Design review of a minibinder against Vulcanisaeta NDP-sugar synthase

The target is NDP-sugar synthase from Vulcanisaeta, possibly a single domain of it: MCKYRLTTISYNTAPSLLRPNVTIGSNTEIGPNVIIHRNTKIGSTAKIVNSLIFEGSSLCDGVYVSGSIIGSNTYIGKWTRVEDGSVIGDGVYIKDSVFIAKNTKIGPYREIMESIYKEGEIIL

The starting binder is: SEDEVFELLEEEASKGGALSTAVRKILRFLRELEEDANASGSEEAREEYETARTVVAPILKRILASAQQ

The two are predicted to dock like this:
């Protein structure tokens, strides 16, 4: 399965904490202030900053996550952006190329197939 | 301050909703790291715990501030 070394080759800003069995694609930027829990996979050319990603999640190529919490076993499609202050629940699916505005709260097991442009939305 | 953030986390943990669920998971994670560090006496485990606290605080400070609105 995972072809990447335990240590990310694009890891460039401390502090950050990578838990066991995390895979990170090439040219991905991590940090500062990032925690990635075990078994989470991050694609290539992604950027994760000021965020906590719980275990078993899949963030595809080109994903941008800033100032947010991503729940366990959550899928974020390619080129999707999660803006500052958002909380994404467990088991969520977010389609490719989706924009999630600041301060969005998404409950568990939701499927997000289109962008959420208004800040502060709560999807139960 | 870091201490203020953690006090707010305890308050948030007693509520309902997506943020409260995430906060409870984060507090559990931190507690487990602290317990591991205390049980092992390992400098590495202690450093991991301290790093986790340092990282969590700024992440949640912003999120908690917006939730107070």
């Amino acid at each position: 399965m995972c072809k990447y070394r335990l240590t990310t080759i694009s890891y460039n800003t401390a502090p950050s904490l990578l838990r066991p069995n995390v895979t990170i694609g090439s040219n991905t930027e991590i940090g500062p202030n990032v925690i990635i829990h075990r078994n989470t996979k991050i694609g290539s050319t992604a950027k994760i900053v000021n965020s906590l990603i719980f275990e078993g999640s899949s963030l595809c190529d080109g994903v941008y996550v800033s100032g947010s919490i991503i729940g366990s076993n959550t899928y974020i499609g390619k080129w999707t952006r999660v803006e500052d202050g958002s909380v994404i629940g467990d088991g969520v699916y977010i389609k490719d190329s989706v924009f999630i505005a600041k301060n969005t709260k998404i409950g568990p097991y939701r499927e997000i197939m289109e962008s959420i442009y208004k800040e502060g939305e709560i999807i139960l | 301050s870091e201490d203020e953030v953690f006090e707010l986390l305890e308050e948030e943990a007693s509520k309902g909703g997506a943020l409260s669920t995430a906060v409870r998971k984060i507090l559990r994670f931190l507690r487990e790291l602290e317990e591991d560090a205390n049980a092992s006496g390992s400098e590495e485990a202690r450093e991991e715990y301290e790093t986790a606290r340092t990282v969590v605080a700024p992440i949640l400070k912003r999120i908690l501030a917006s939730a107070q609105q």

All structures and outcomes here are computed predictions, not laboratory measurements.

The first mutant is A22S+A52M+I63F. Binder Ala22 rests on target Ile69, Ala52 grazes target Leu17 and Ile35, and Ile63 lies against target Ser68, Ile69 and Gly85. The binder bearing these changes is predicted to fall far below the starting design, which remains the running best. Ser22 keeps its contact, Met52 presses closer, and Phe63 spreads to target Ser86 and Val87. Binder Phe29, Val55 and Ile59 all lose packing, so the added bulk may prop the helices away.

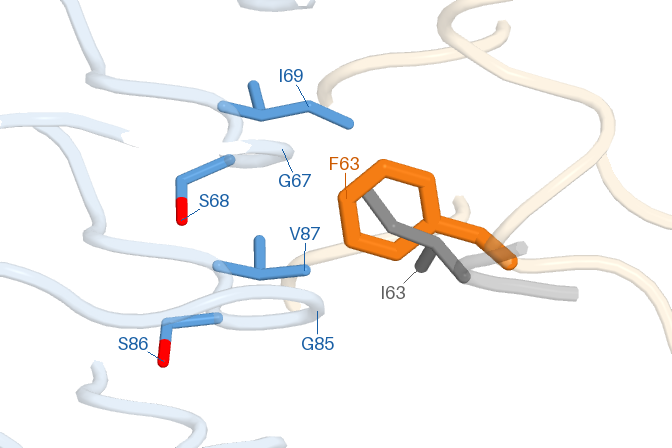
I63F beside target Ser68, Ile69, Gly85 and Val87, with the old side chain gray, the new one orange and the target's residues blue. Throughout, dashed lines are the polar contacts of just the one model drawn; some don't hold up in repeat predictions, and the text doesn't count them.

In A22I+V55G+R62Q, Ala22 starts on target Ile69, Val55 covers target Pro15, Asn33, Val34 and Ile35, and Arg62 forms a salt bridge with target Asp84. Together the changes sharply decrease predicted affinity. Ile22 adds target Phe54 and Val87, but Gln62 cannot form the salt bridge and Gly55 hardly reaches the surface. Glycine probably both uncovers a nonpolar patch and loosens the helix.

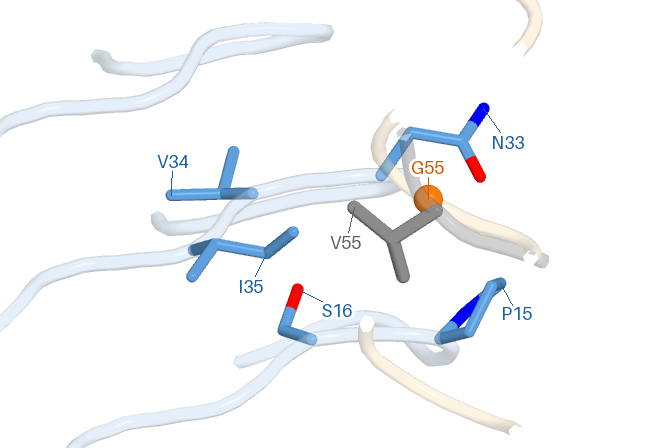
V55G with target Pro15, Asn33, Val34 and Ile35.

L19V+F29P alters Leu19, which touches target Val87, and Phe29, which lies across target Arg19, Ile35 and His37. Binding drops steeply, per the model, and no reliable bound arrangement emerges. Proline lacks the backbone NH a helix needs, making it the likelier cause.

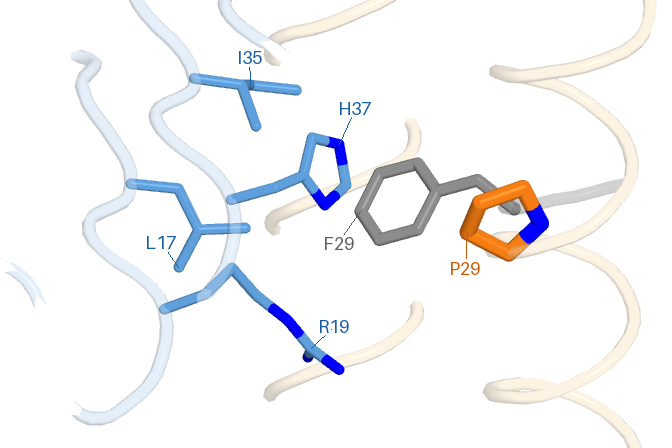
F29P with target Arg19, Ile35 and His37.

Next is I59L+L60H+S66Y. Ile59 sits among target Asn33, Asn50, Ser51 and Leu52, Leu60 touches target Ile69, and Ser66 hydrogen-bonds to target Asn103. This mutant underperforms the running best in the prediction. The binder shifts: Leu59 meets target Ser51 and Ile69, His60 has no stable partner, and Tyr66 lies by target Phe54 and hydrogen-bonds to Asp90. Binder Lys25 trades its links to target Ser72 and Asp90 for Glu55, perhaps displaced by the tyrosine.

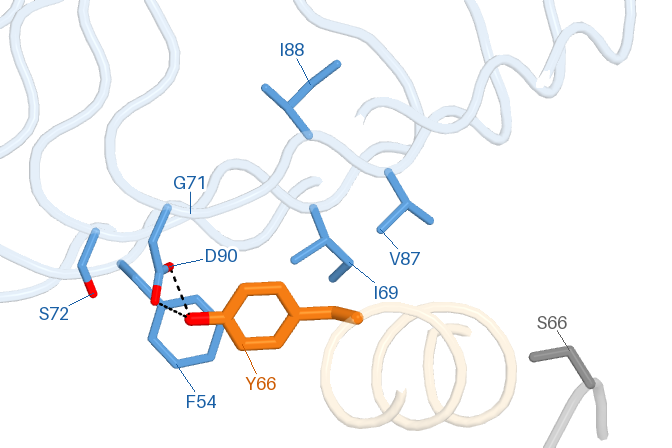
S66Y with target Phe54, Ile69, Val87 and Asp90, the old binder overlaid on the new pose.

K25M+F29R replaces Phe29, on target Arg19, Ile35 and His37, and Lys25, which lies on target Phe54, hydrogen-bonds to Ser72 and pairs with Asp90. The changes greatly decrease predicted affinity, and the model cannot place the binder with confidence. Methionine cannot supply lysine's polar bonds, and Arg29 would bring positive charge near target Arg19; either could be responsible.

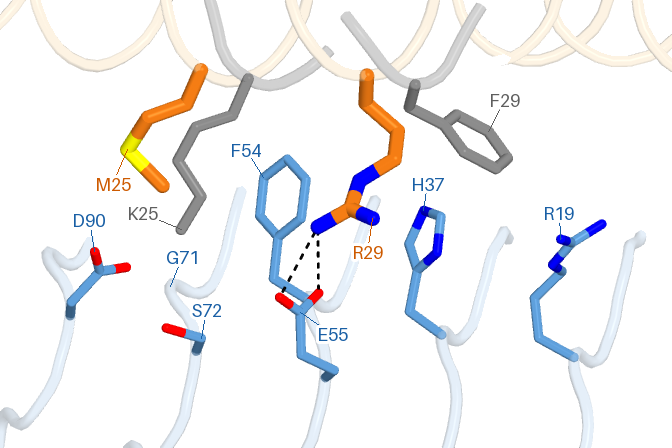
F29R and K25M with target Arg19, His37, Phe54, Ser72 and Asp90.

In L19K+A22L, the outgoing Leu19 and Ala22 touch target Val87 and Ile69, respectively. Modelled binding drops. Lys19 finds no lasting contact, while Leu22 reaches both of those target residues. Binder Pro58 leaves target Asn33 and binder Ile59 leaves target Leu52, suggesting that extra bulk at 22 may disturb the neighbouring helix.

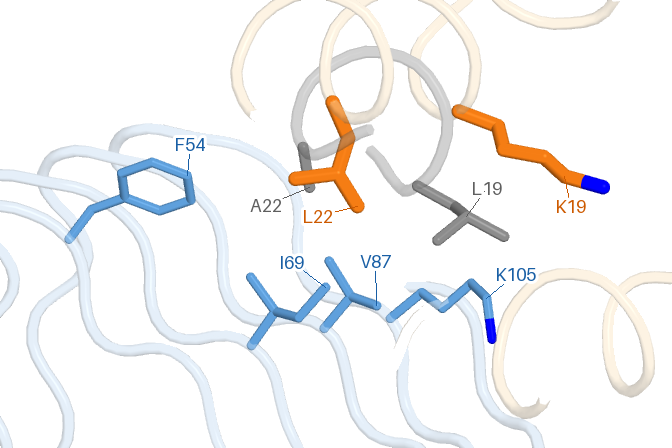
A22L and L19K with target Ile69 and Val87.

I59K+I63W+S66N changes Ile59, in the target's Asn33 and Asn50 to Leu52 patch, Ile63, on target Ser68, Ile69 and Gly85, and Ser66, bonded to target Asn103. The mutant is predicted to trail the running best by a wide margin. Trp63 gains a hydrogen bond to the target's Gly67 backbone, but Lys59 gives up target Ser51 and Leu52, and Asn66 only brushes Asn103. A charged side chain probably fits poorly over that leucine.

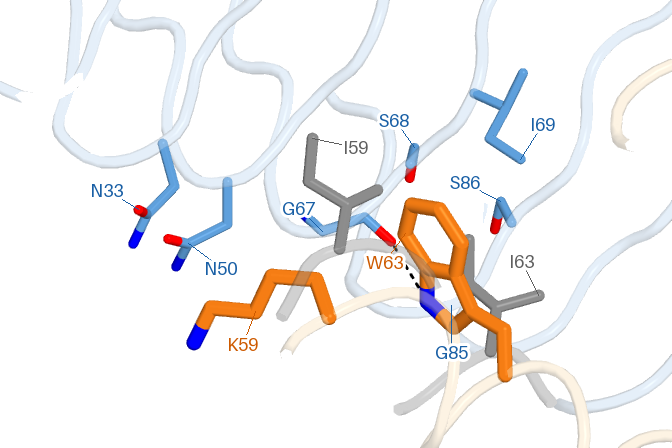
I63W and I59K with target Asn33, Asn50, Gly67 and Ile69.

In E48A+V55T+I59H, Glu48 initially touches target Leu17 and pairs with Arg19, Val55 covers target Pro15 and Asn33 to Ile35, and Ile59 spans target Asn33 and Asn50 to Leu52. The changes decrease predicted affinity. Ala48 forfeits the salt bridge and Thr55 loses target Pro15. His59 hydrogen-bonds to the target's Asn33 backbone, which apparently does not repay the lost charge pair and nonpolar cover.

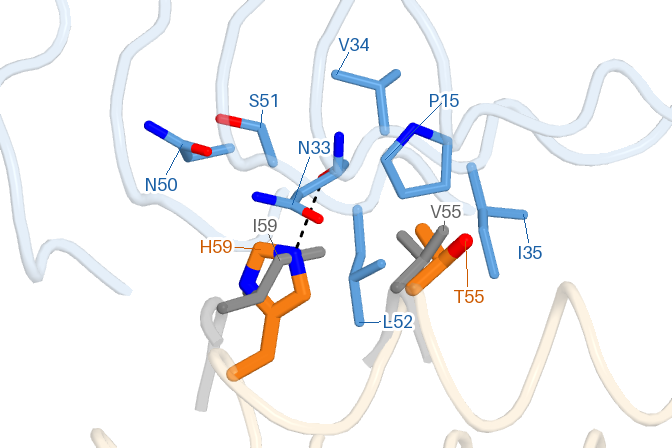
I59H and V55T with target Pro15, Asn33, Ile35, Asn50 and Leu52.

L19E+F29P+V55A replaces Leu19, on target Val87, Phe29, on target Arg19, Ile35 and His37, and Val55, on the patch around target Val34. Binding falls sharply in the model, with no dependable placement. The proline again could break the helix, masking whatever the other changes do.

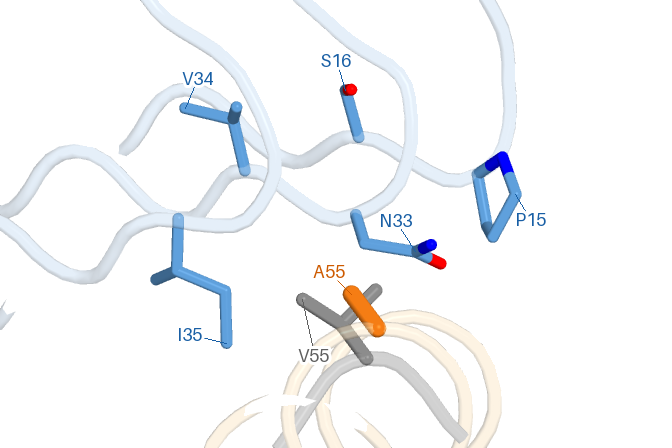
V55A with target Pro15, Asn33, Val34 and Ile35.

F29L+I59V+S66V changes Phe29, against target Arg19, Ile35 and His37, Ile59, against target Asn33 and Asn50 to Leu52, and Ser66, bonded to target Asn103. This binder is predicted to outperform the running best and takes its place. Leu29 keeps target Ile35 and His37, and Val59 keeps all of isoleucine's partners. Val66 swaps the hydrogen bond for packing on target Asp84, Gly85 and Asn103. Compact nonpolar side chains may seat the helices more closely, though no change is isolated.

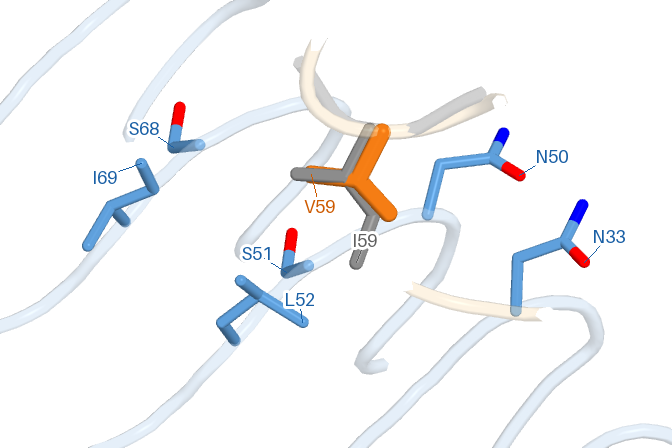
I59V with target Asn33, Asn50, Ser51 and Leu52.

In L29I+T51I+V59I, Leu29 starts on target Ile35 and His37, Thr51 skims target Pro15 to Leu17, and Val59 touches target Asn33 and Asn50 to Leu52. The changes greatly decrease predicted affinity. Ile29 trades target Ile35 for Phe54, Ile51 remains peripheral, and Ile59 misses target Asn33. Shape seems to matter here, since none of these changes makes the binder more polar.

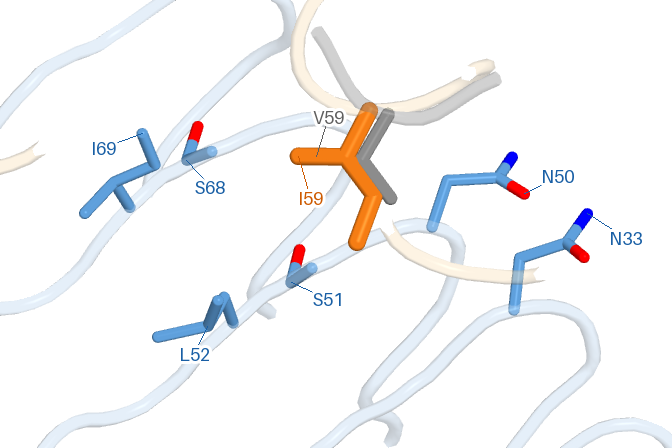
V59I with target Asn33, Asn50, Ser51 and Leu52.

K25M+I26L+R62Q alters Lys25, bonded to target Ser72 and Asp90, Ile26, on target Leu52 and Phe54, and Arg62, which touches target Asn50 and pairs with Asp84. Modelled binding drops heavily. Leu26 keeps its partners and Gln62 hydrogen-bonds to target Asp84, but Met25 retains only target Phe54. Losing the salt bridges, particularly lysine's, is a plausible cause.

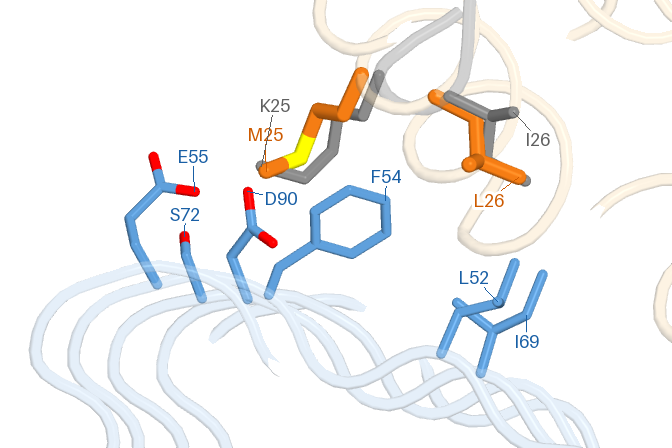
K25M and I26L with target Leu52, Phe54, Ser72 and Asp90.

In L33I+V55I+I63V, Leu33 is in faint contact with target Leu17 and Arg19, Val55 covers target Pro15 and Asn33 to Ile35, and Ile63 covers target Ser68, Ile69 and Gly85. The mutant is expected to underperform the running best. Ile33 settles on target Arg19, Ile55 adds target Ser16, and Val63 exchanges target Ser68 for Val87. Binder Val59 and Val66 lose contacts, so the larger residue at 55 may nudge their helix.

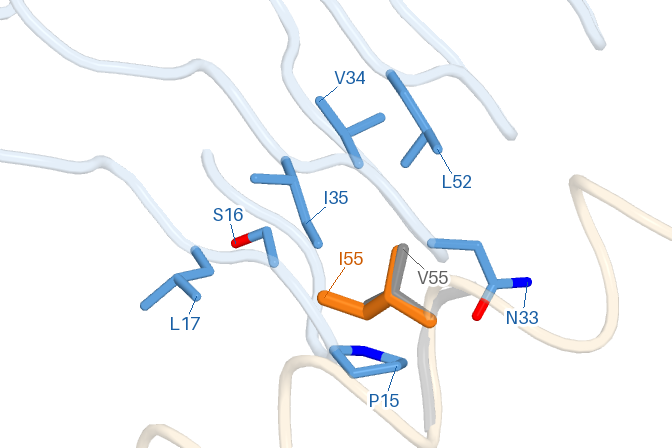
V55I with target Pro15, Ser16, Asn33, Val34 and Ile35.

K25I+E48F+R62T replaces Lys25, Glu48 and Arg62, which form salt bridges with target Asp90, Arg19 and Asp84, respectively. The changes severely decrease predicted affinity, leaving the binder's position uncertain. Removing these charge pairs together probably takes away what orients the helices, though they need not matter equally.

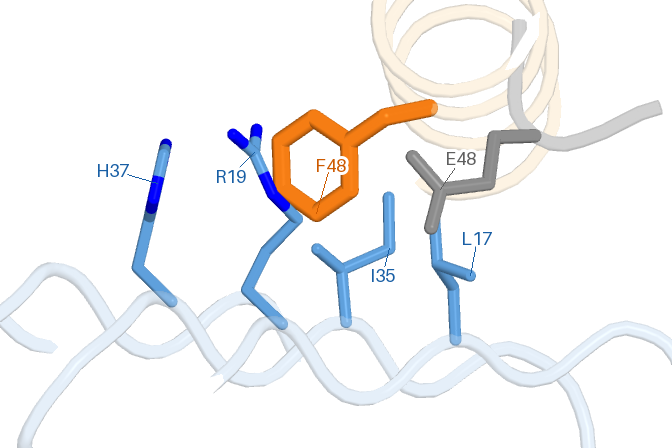
E48F with target Leu17, Arg19, Ile35 and His37.

P58A+R62T changes Pro58, on target Asn33, and Arg62, on target Asn50 and Asp84. Binding rises, per the model, and this mutant becomes the running best. Ala58 keeps target Asn33, while Thr62 hydrogen-bonds to target Asn50 and rests against Asp84. Alanine may regularise the helix, and the salt bridge at 62 appears dispensable in this setting. The previous mutant's loss therefore more likely came from 25 or 48.

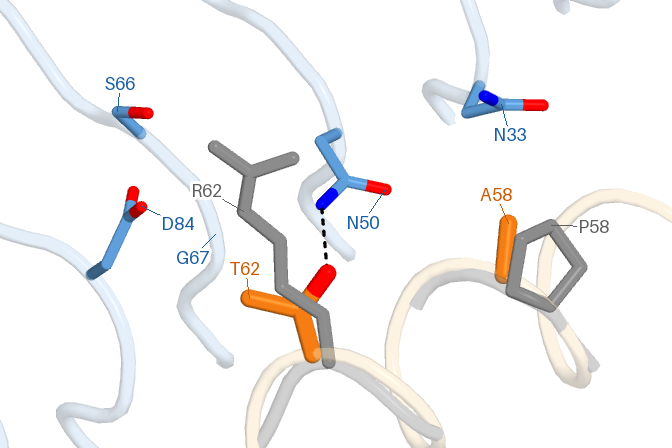
R62T and P58A with target Asn33, Asn50 and Asp84.

In V55I+V59R, the outgoing Val55 covers target Pro15 and Asn33 to Ile35, and Val59 covers target Asn50 to Leu52. This binder is predicted to do far worse than the running best. Ile55 again adds target Ser16, and Arg59 hydrogen-bonds to the target backbone at Asn50 and Gly67. Binder Ala18, Leu29 and Ala58 all lose packing, suggesting that the longer side chains hold the binder off.

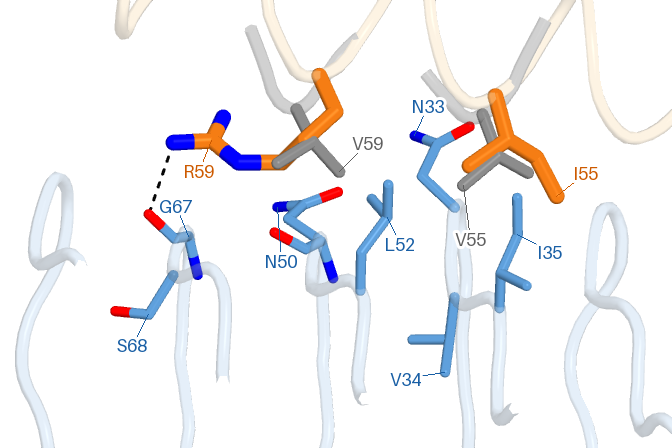
V55I and V59R with target Asn33, Ile35, Asn50, Leu52 and Gly67.

L29Y+E48D+L60V alters Leu29, on target Ile35 and His37, Glu48, on target Leu17 and Arg19, and Leu60, which grazes target Ile69. The changes increase predicted affinity and are carried forward. Tyr29 keeps leucine's packing and adds a hydrogen bond to target Arg19, Asp48 preserves the salt bridge to that arginine, and Val60 makes no consistent contact. Holding the arginine with both residues may explain the gain.

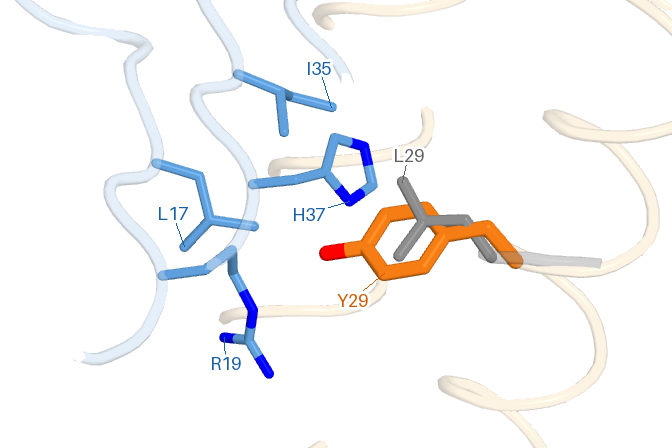
L29Y with target Arg19, Ile35 and His37.

In L33T+V55I+A67S, Leu33 and Ala67 only brush target Arg19 and Asn103, respectively, while Val55 covers target Pro15 and Asn33 to Ile35. Modelled binding drops. Thr33 loses touch, Ser67 stays marginal, and Ile55 extends to target Ser16 and Leu17. Binder Asp48 comes off target Leu17 and binder Ala18 off target Val87, again consistent with crowding at 55.

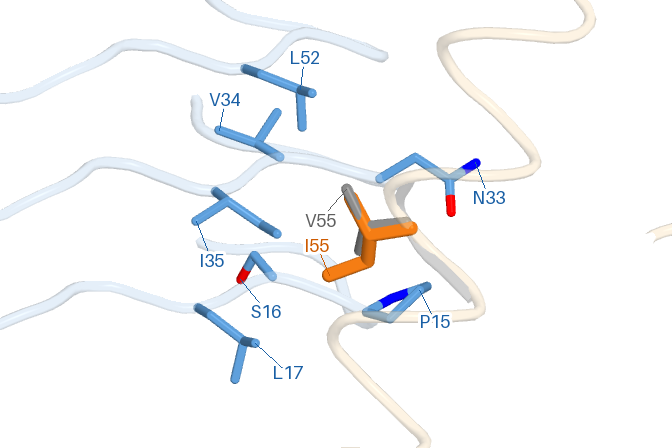
V55I with target Pro15, Ser16, Leu17, Val34 and Ile35.

The best design overall carries F29Y+E48D+P58A+I59V+L60V+R62T+S66V. It has a confidently modelled interface and is predicted to bind far better than the start: SEDEVFELLEEEASKGGALSTAVRKILRYLRELEEDANASGSEEAREDYETARTVVAAVVKTILAVAQQ

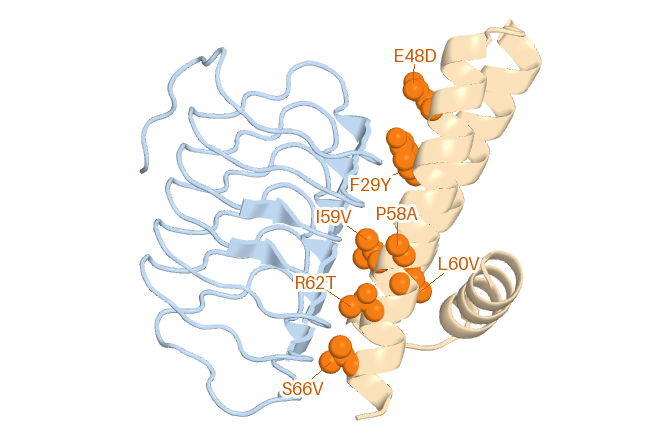
The final complex, with the target pale blue, the binder pale orange and side chains that differ from the start as orange spheres.

The predictions favor a binder that lays compact nonpolar side chains on this target's strands and adjoining loops, though every change was tested alongside others. On the binder's third helix, that means Val55 over target Pro15 and Asn33 to Ile35, Val59 over target Asn50 to Leu52, Ile63 over target Ile69 and Val87, and Val66 by target Gly85 and Asn103. Ala58 and Thr62 suit the target's Asn33 and Asn50. On the second helix, Ala18 and Leu19 meet target Val87, a small Ala22 meets target Ile69, and Ile26 meets target Leu52 and Phe54.

The favored polar anchors are binder Lys25, reaching target Ser72 and Asp90, and an acid at binder position 48, which holds target Arg19 together with binder Tyr29. The predictions argue against removing those charges, placing proline or arginine at binder position 29, departing from valine at 55, putting long or charged residues at 59, and adding bulk at 22 or 63. A larger side chain's new contacts here often come with lost packing elsewhere.